The binder covered a surface of an MmcQ/YjbR family DNA-binding protein where hydrophobic and charged side chains on several strands lie beside a largely polar loop.

Target sequence: MDLETLRSYSLSLPHATEEMPFGEDILVCKVAGKIFIVIWLGEGEPSISLKCDPDYAEELRDRYEGIQPGYHLNKRHWNSVYVDQLPDPLVTKLIRHSWNRVIAGLSRRRRMELQLEPLPE

Starting nanobody (VHH) sequence: QVQLQESGGGLVQAGGSLRLSCAASGRTDELGAMGWFRQAPGKEREFVAAIRLSDGSTKYVDSVKGRFTISRDNSKNTVYLEMNSLKPEDTAVYYCGATPFYLGPSGSASFFEYWGQGTQVTVSS

Predicted structure:
């Protein structure tokens, strides 16, 4: 899955916004001010950082070499995902999972104010 | 979810000192680092200092090195900013921030998820 597709898909999720703290090298996408994907560019192999349920994260890391403990991030809750090593449907599923994990961590009031509902994974 | 509460701001003469505190509550096990940003009127929010929660490693913007010290209290999920030799140009609203990153590639606000309401620091000449 290429960068434009990753960016476009991430921004299609409800209330998703993007920030580029270093021009084109890193893209940070947020919902309700919380990060749900970081897209790492300018390195050899493209990777993304995604939030994940801790038990599911361990299962994914065991199953796929392209899914590793989060680099530069809290490793219990974050994976590094090497998108060229994985099927595109799995990558988009994991992006939705990350978005869902982020909104699950918001207060009920905040979710209702923004009309945020979990996405099918 | 994480809540951050700053305290310790106020009015101080140039050359003086202040100590800011930021208490984190909620799901703090998700955090990799906490830090301080500041925003003067008409300016963008600027990185000041951060501390990695796992081992206490610190990062500072050059303009505060040698004057400001960030530290933490592991038992209370509280970080501190000790500000010495204060200058009028340090006048700003100081915001505590928290991030899942372990002092990531820079002190960019884009990597921070949680923010306090801010505390005013005013340094008079």
């Amino acid at each position: 899955m290429d960068l434009e597709t990753l960016r476009s898909y991430s921004l299609s999720l409800p209330h998703a916004t993007e920030e580029m703290p270093f021009g084109e090298d890193i893209l940070v996408c947020k919902v309700a001010g919380k990060i749900f994907i970081v897209i790492w560019l300018g390195e050899g192999e493209p990777s993304i950082s995604l939030k994940c349920d801790p038990d599911y994260a361990e299962e994914l890391r065991d199953r796929y070499e392209g899914i590793q403990p989060g680099y530069h991030l809290n490793k219990r809750h974050w994976n590094s995902v090497y998108v060229d090593q994985l099927p595109d449907p799995l990558v988009t599923k994991l992006i939705r999972h990350s978005w869902n994990r982020v909104i699950a961590g918001l207060s009920r009031r905040r979710r209702m104010e923004l009309q945020l509902e979990p996405l099918p994974e | 979810q994480v809540q951050l509460q700053e305290s310790g701001g106020g009015l101080v003469q140039a050359g003086g000192s202040l100590r800011l505190s930021c208490a984190a509550s909620g799901r703090t096990d998700e955090l990799g680092a906490m830090g301080w940003f500041r925003q003067a009127p008409g300016k963008e929010r600027e990185f000041v200092a951060a501390i990695r929660l796992s081992d206490g490693s610190t990062k500072y913007v050059d303009s505060v090195k040698g004057r400001f010290t960030i530290s933490r209290d592991n038992s209370k999920n509280t970080v501190y900013l000790e500000m010495n030799s204060l200058k009028p140009e340090d006048t700003a609203v100081y915001y505590c921030g928290a991030t899942p990153f372990y002092l990531g590639p820079s002190g960019s606000a884009s990597f921070f998820e949680y923010w306090g309401q801010g505390t005013q620091v005013t340094v008079s000449s």

Residues are numbered sequentially along each chain, not by an antibody scheme, and all replacements were in the binder. Structures and binding outcomes were computed, and none was confirmed by experiment.

## Design 1: D29N

D29N was predicted to leave the binder sticking to the target about as before. In CDR1, Asn29 kept the backbone hydrogen bond to target Asn74 but lost the bond to target His77, which appeared dispensable here. The starting design remained the running best.

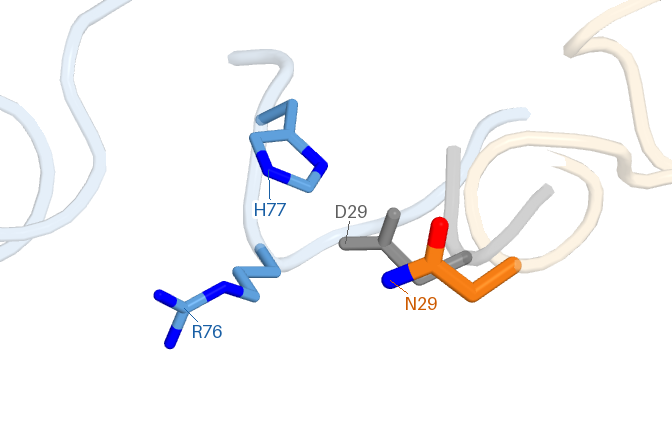
D29N near target Arg76 and His77, with the old side chain gray, the new one orange and target residues blue. Dashes in these pictures mark polar contacts in a single prediction; the text follows the consensus of the predictions, so the two can differ.

## Design 2: Y102E

Applied to the running best, Y102E favored predicted binding. Like the tyrosine, Glu102 in CDR3 lay against target His72, Leu73 and Asn74 and bonded to the His72 backbone. Its carboxylate added a salt bridge to target Lys75, a plausible source of the gain. This design became the running best.

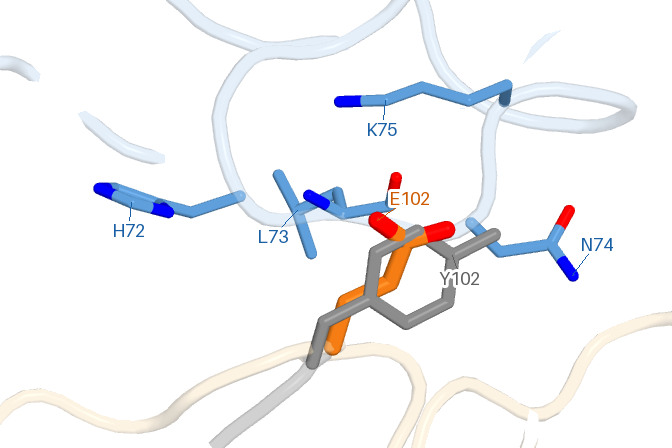
Y102E beside target His72, Leu73, Asn74 and Lys75.

## Design 3: P100K+E113L

Following P100K+E113L, the binder was expected to bind far less tightly. In CDR3, Pro100 had rested on target Leu73 and Trp78, and Glu113 on target Lys34 and Ile35. The variant could not be placed reliably, so neither replacement could be singled out.

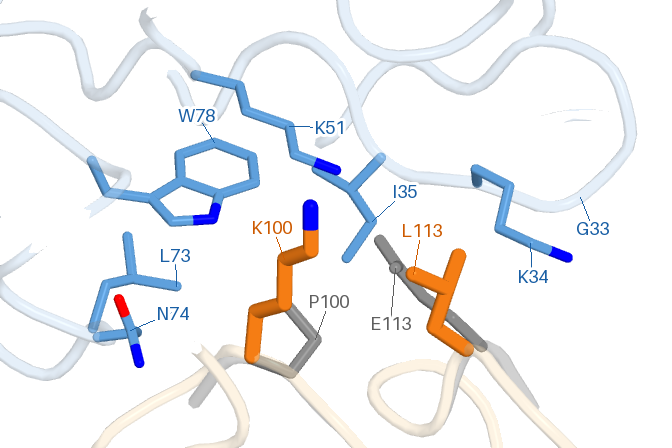
P100K+E113L laid onto the earlier pose, near target Lys34, Ile35, Leu73 and Trp78.

## Design 4: G32A

G32A left the modelled grip on the target essentially unchanged. Gly32 in CDR1 had no consistent partner, whereas the alanine methyl reached target Asn74. The extra contact brought no evident benefit and was not carried forward.

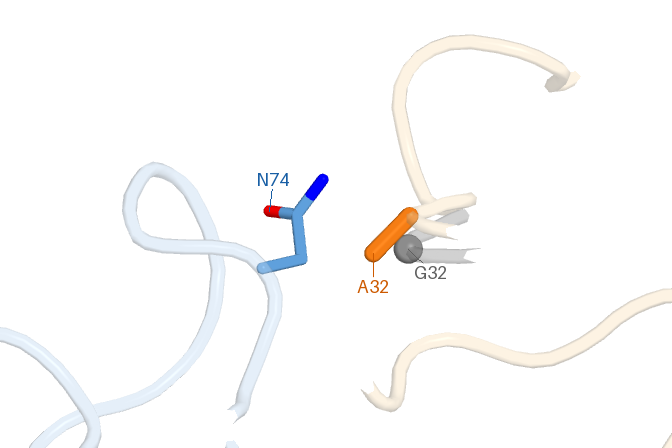
G32A beside target Asn74.

## Design 5: F101L

On the running best, F101L strongly disfavored computed binding. The ring of Phe101 in CDR3 had spanned target Ile35, Val38 and Leu73, while leucine reached only Leu73. The smaller side chain probably left this hydrophobic patch underfilled.

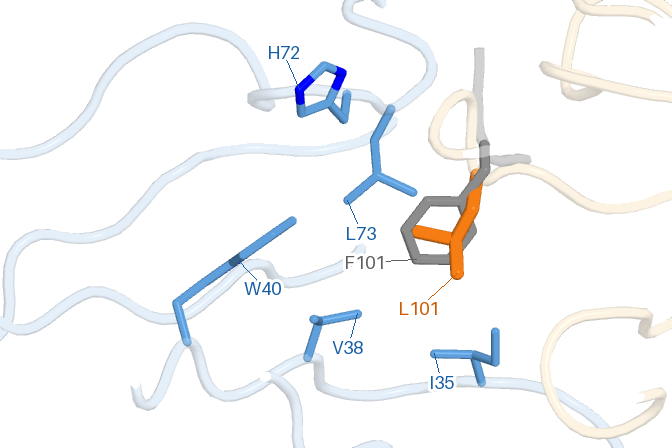
F101L among target Ile35, Val38, Trp40, His72 and Leu73.

## Design 6: E30G+E102S

After E30G+E102S, the binder was predicted to bind less tightly. Gly30 in CDR1 gave up a salt bridge to target Lys51 and packing against His77. Binder Ser102 held on to target His72 but lost Leu73, Asn74 and the Lys75 bridge. Either shortened side chain could have been responsible.

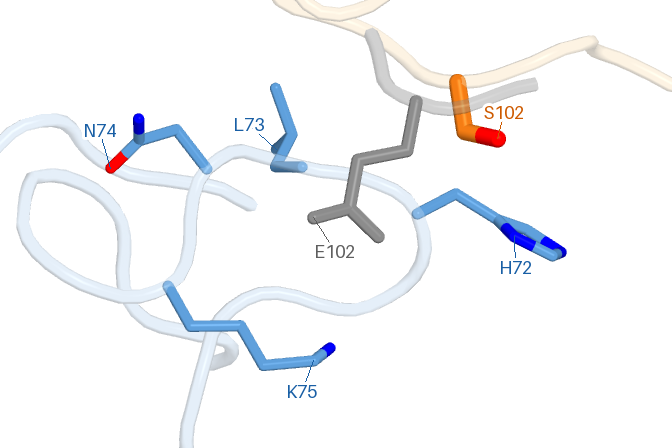
E102S beside target His72, Leu73, Asn74 and Lys75.

## Design 7: F101I

Put simply, F101I loosened the binder's predicted hold. Like leucine, isoleucine touched target Leu73 but missed Ile35 and Val38. Hydrophobicity alone thus seemed insufficient without the reach of the aromatic ring.

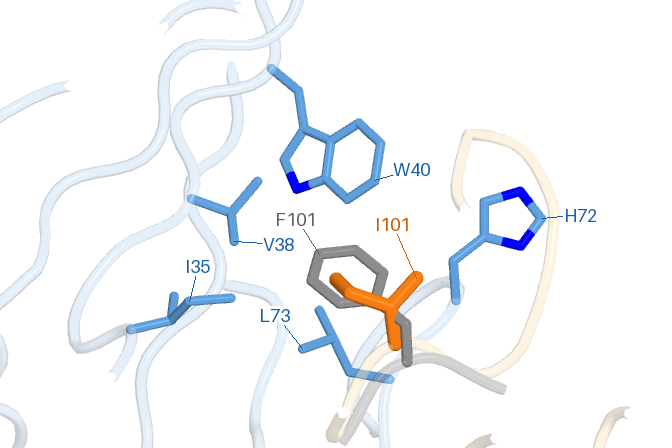
F101I among target Ile35, Val38, Trp40, His72 and Leu73.

## Design 8: E30Q

Applied to the running best, E30Q was roughly neutral for modelled binding. Binder Gln30 still leaned on target His77 and exchanged the Lys51 salt bridge for a hydrogen bond, suggesting that an uncharged polar partner sufficed. The running best kept Glu30.

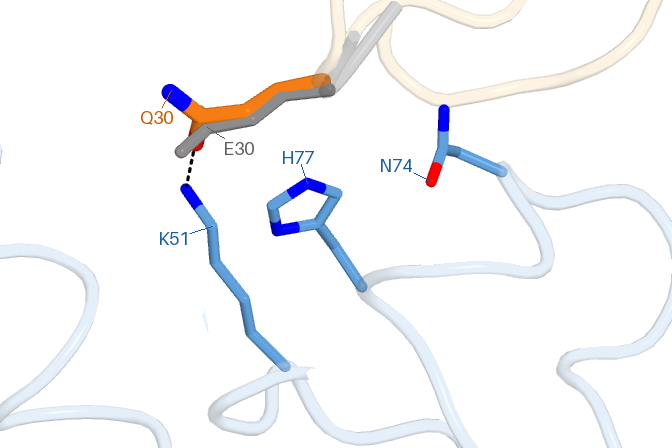
E30Q near target Lys51, Asn74 and His77.

## Design 9: D29Y

Following D29Y, the binder was expected to bind less tightly. In the running best, Asp29 formed a salt bridge with target Arg76 and a hydrogen bond with His77. Tyrosine lost both, and resting against His77 apparently did not compensate.

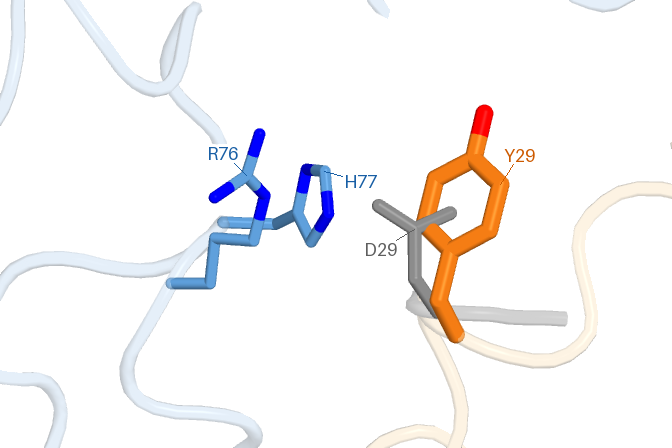
D29Y near target Arg76 and His77.

## Design 10: P100G

P100G made the binder stick far less tightly in the prediction. Glycine preserved the backbone bond to target Asn74 but lost the packing against Leu73 and Trp78. Binder Glu102 also lost its salt bridge, and binder Glu113 its contact with target Lys34, so the rigid proline may have both filled space and braced CDR3.

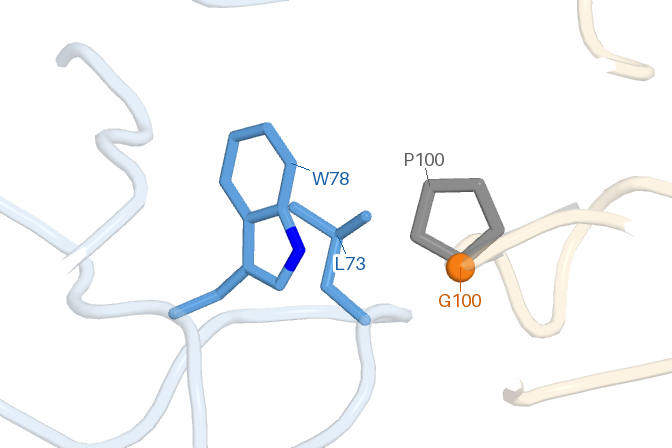
P100G beside target Leu73 and Trp78.

## Design 11: L31V+P100Y

On the running best, L31V+P100Y strongly disfavored predicted binding. Leu31 in CDR1 and Pro100 in CDR3 had both bonded to target Asn74 through their backbones. No dependable binding arrangement emerged for the variant. Tyrosine may have been too bulky for the proline's site, but its effect was not isolated.

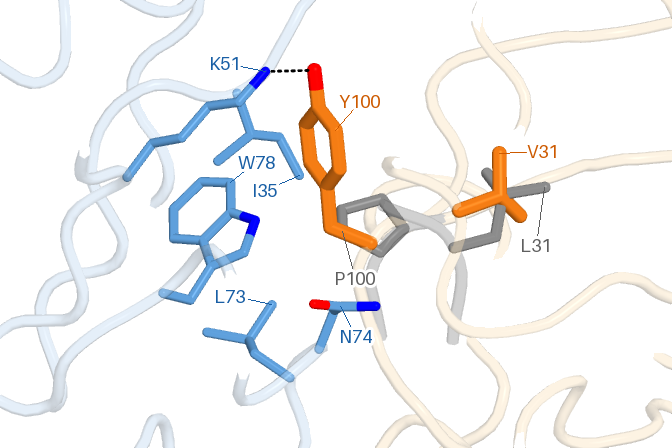
L31V+P100Y near target Ile35, Lys51, Leu73, Asn74 and Trp78.

## Design 12: E102R

After E102R, the binder was computed to bind less tightly. Arginine retained contact with target His72 and Leu73 and added a hydrogen bond to the Leu73 backbone. However, it put a positive charge beside target Lys75, probably turning attraction into repulsion.

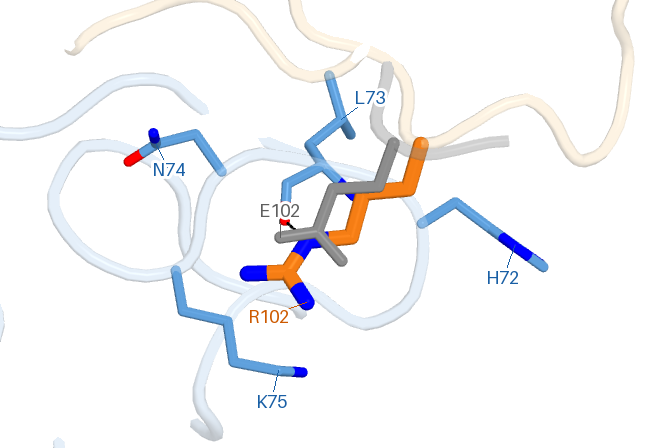
E102R beside target His72, Leu73, Asn74 and Lys75.

## Design 13: T99S+E113D

T99S+E113D tightened the binder's predicted hold. Neither residue at CDR3 position 99 made lasting contact with the target. The binder's shorter Asp113 no longer packed against target Ile35, but stayed bonded to its backbone and gained a backbone hydrogen bond to target Lys34. The two contributions could not be separated, and both replacements entered the running best.

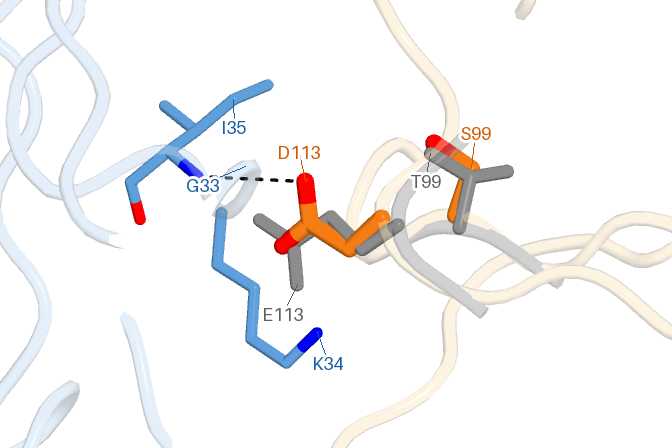
T99S+E113D with target Gly33, Lys34 and Ile35.

## Design 14: F111E+Y114L

Applied to the running best, F111E+Y114L strongly disfavored modelled binding. In CDR3, Phe111 had covered target Pro21 and Ile26, whereas glutamate met target Phe22. Binder Leu114 only grazed target Lys34, where the tyrosine had rested. A charge on a nonpolar surface, the reduced lysine contact or both could explain the loss.

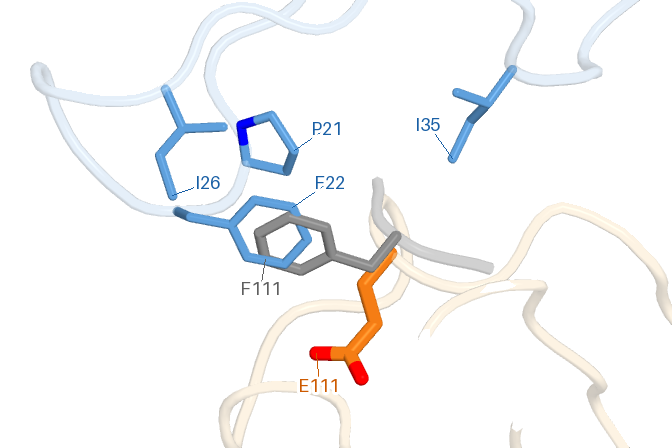
F111E near target Pro21, Phe22, Ile26 and Ile35.

## Design 15: F111A

Following F111A, the binder was expected to bind about as tightly as the running best. Alanine also traded target Pro21 and Ile26 for Phe22, while binder Phe101 and Ser108 gained contacts with target Phe22 and Pro21, respectively. Loss of the ring alone was therefore unlikely to explain the preceding result. The running best kept Phe111.

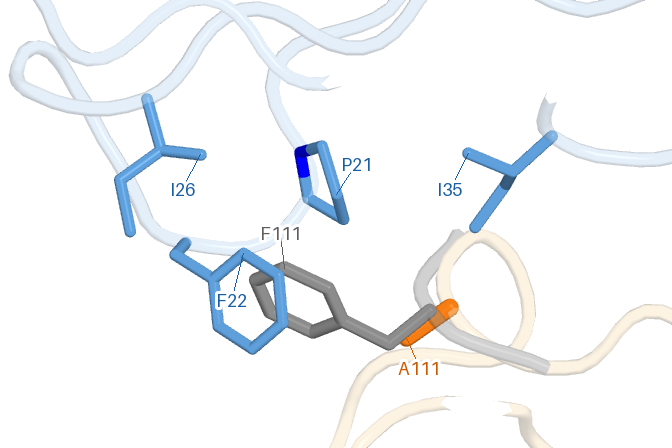
F111A near target Pro21, Phe22, Ile26 and Ile35.

## Design 16: G104L

G104L was predicted to make the binder stick more tightly. Neither residue at this CDR3 position steadily touched the target, so direct contacts offered no explanation. Neighbouring binder Leu103 gained a backbone hydrogen bond to target His72, suggesting that replacing the flexible glycine helped shape the loop. This design became the running best.

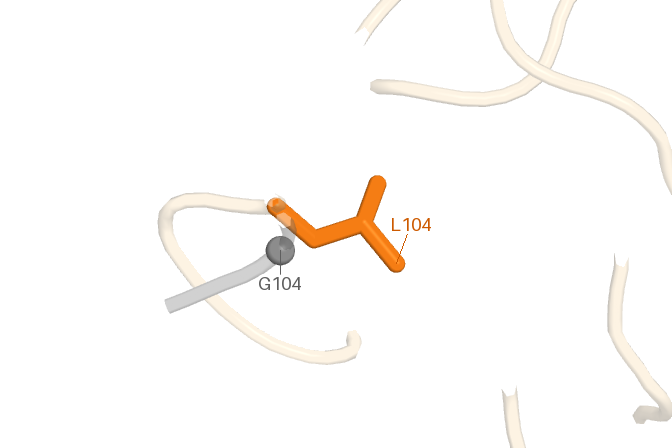
G104L, with no target residue close enough to be drawn.

## Design 17: D29Y

Repeated on this running best, D29Y strongly disfavored computed binding. Tyrosine again removed the salt bridge to target Arg76 and the hydrogen bond to His77. Binder Leu31 and Leu103 also lost their backbone bonds to target Asn74 and His72, respectively, which may account for the larger penalty this time.

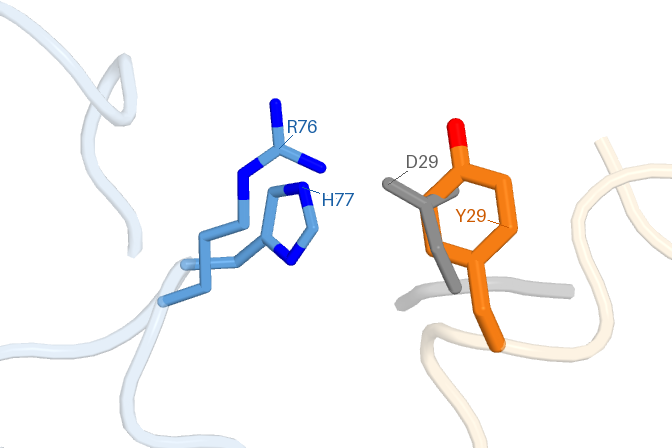
D29Y beside target Arg76 and His77.

## The final design and the target's preferences

The best design overall was design 16, carrying T99S+Y102E+G104L+E113D. It was predicted to bind far better than the starting nanobody, with a confidently modelled interface.

Final sequence: QVQLQESGGGLVQAGGSLRLSCAASGRTDELGAMGWFRQAPGKEREFVAAIRLSDGSTKYVDSVKGRFTISRDNSKNTVYLEMNSLKPEDTAVYYCGASPFELLPSGSASFFDYWGQGTQVTVSS

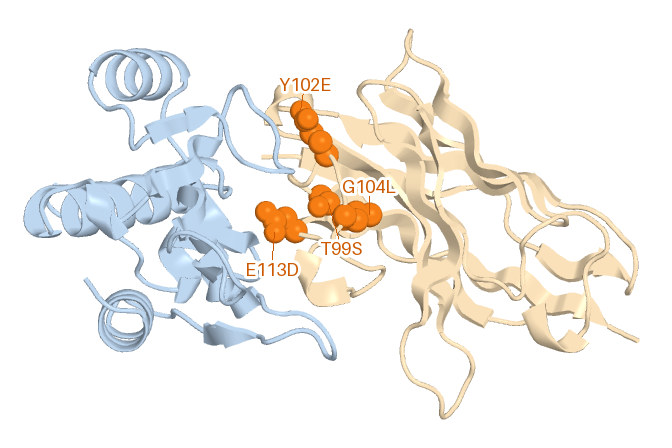
The final complex, with the target pale blue, the binder pale orange and side chains that differ from the start as orange spheres.

The predictions favored a binder anchored on the target segment from His72 to Trp78. Binder Pro100 supplied a rigid ring against target Leu73 and Trp78, and binder Phe101 an aromatic ring reaching target Val38. Glutamate did best of the residues tried at binder position 102, although its bridge to target Lys75 was absent from the final model.

In CDR1, the predictions favored a small polar side chain at position 29, with aspartate able to pair with target Arg76, and glutamate or glutamine at position 30 facing target Lys51. In CDR3, they preferred leucine over glycine at 104, supported Ser99 with Asp113 as a pair, and tolerated alanine at 111.

The replacements to avoid, on these predictions, were glycine at binder position 100, leucine or isoleucine at 101, arginine at 102 and tyrosine at 29. The same held for the pairs that put a large side chain at 100, shortened 30 and 102 together, or combined an acid at 111 with leucine at 114.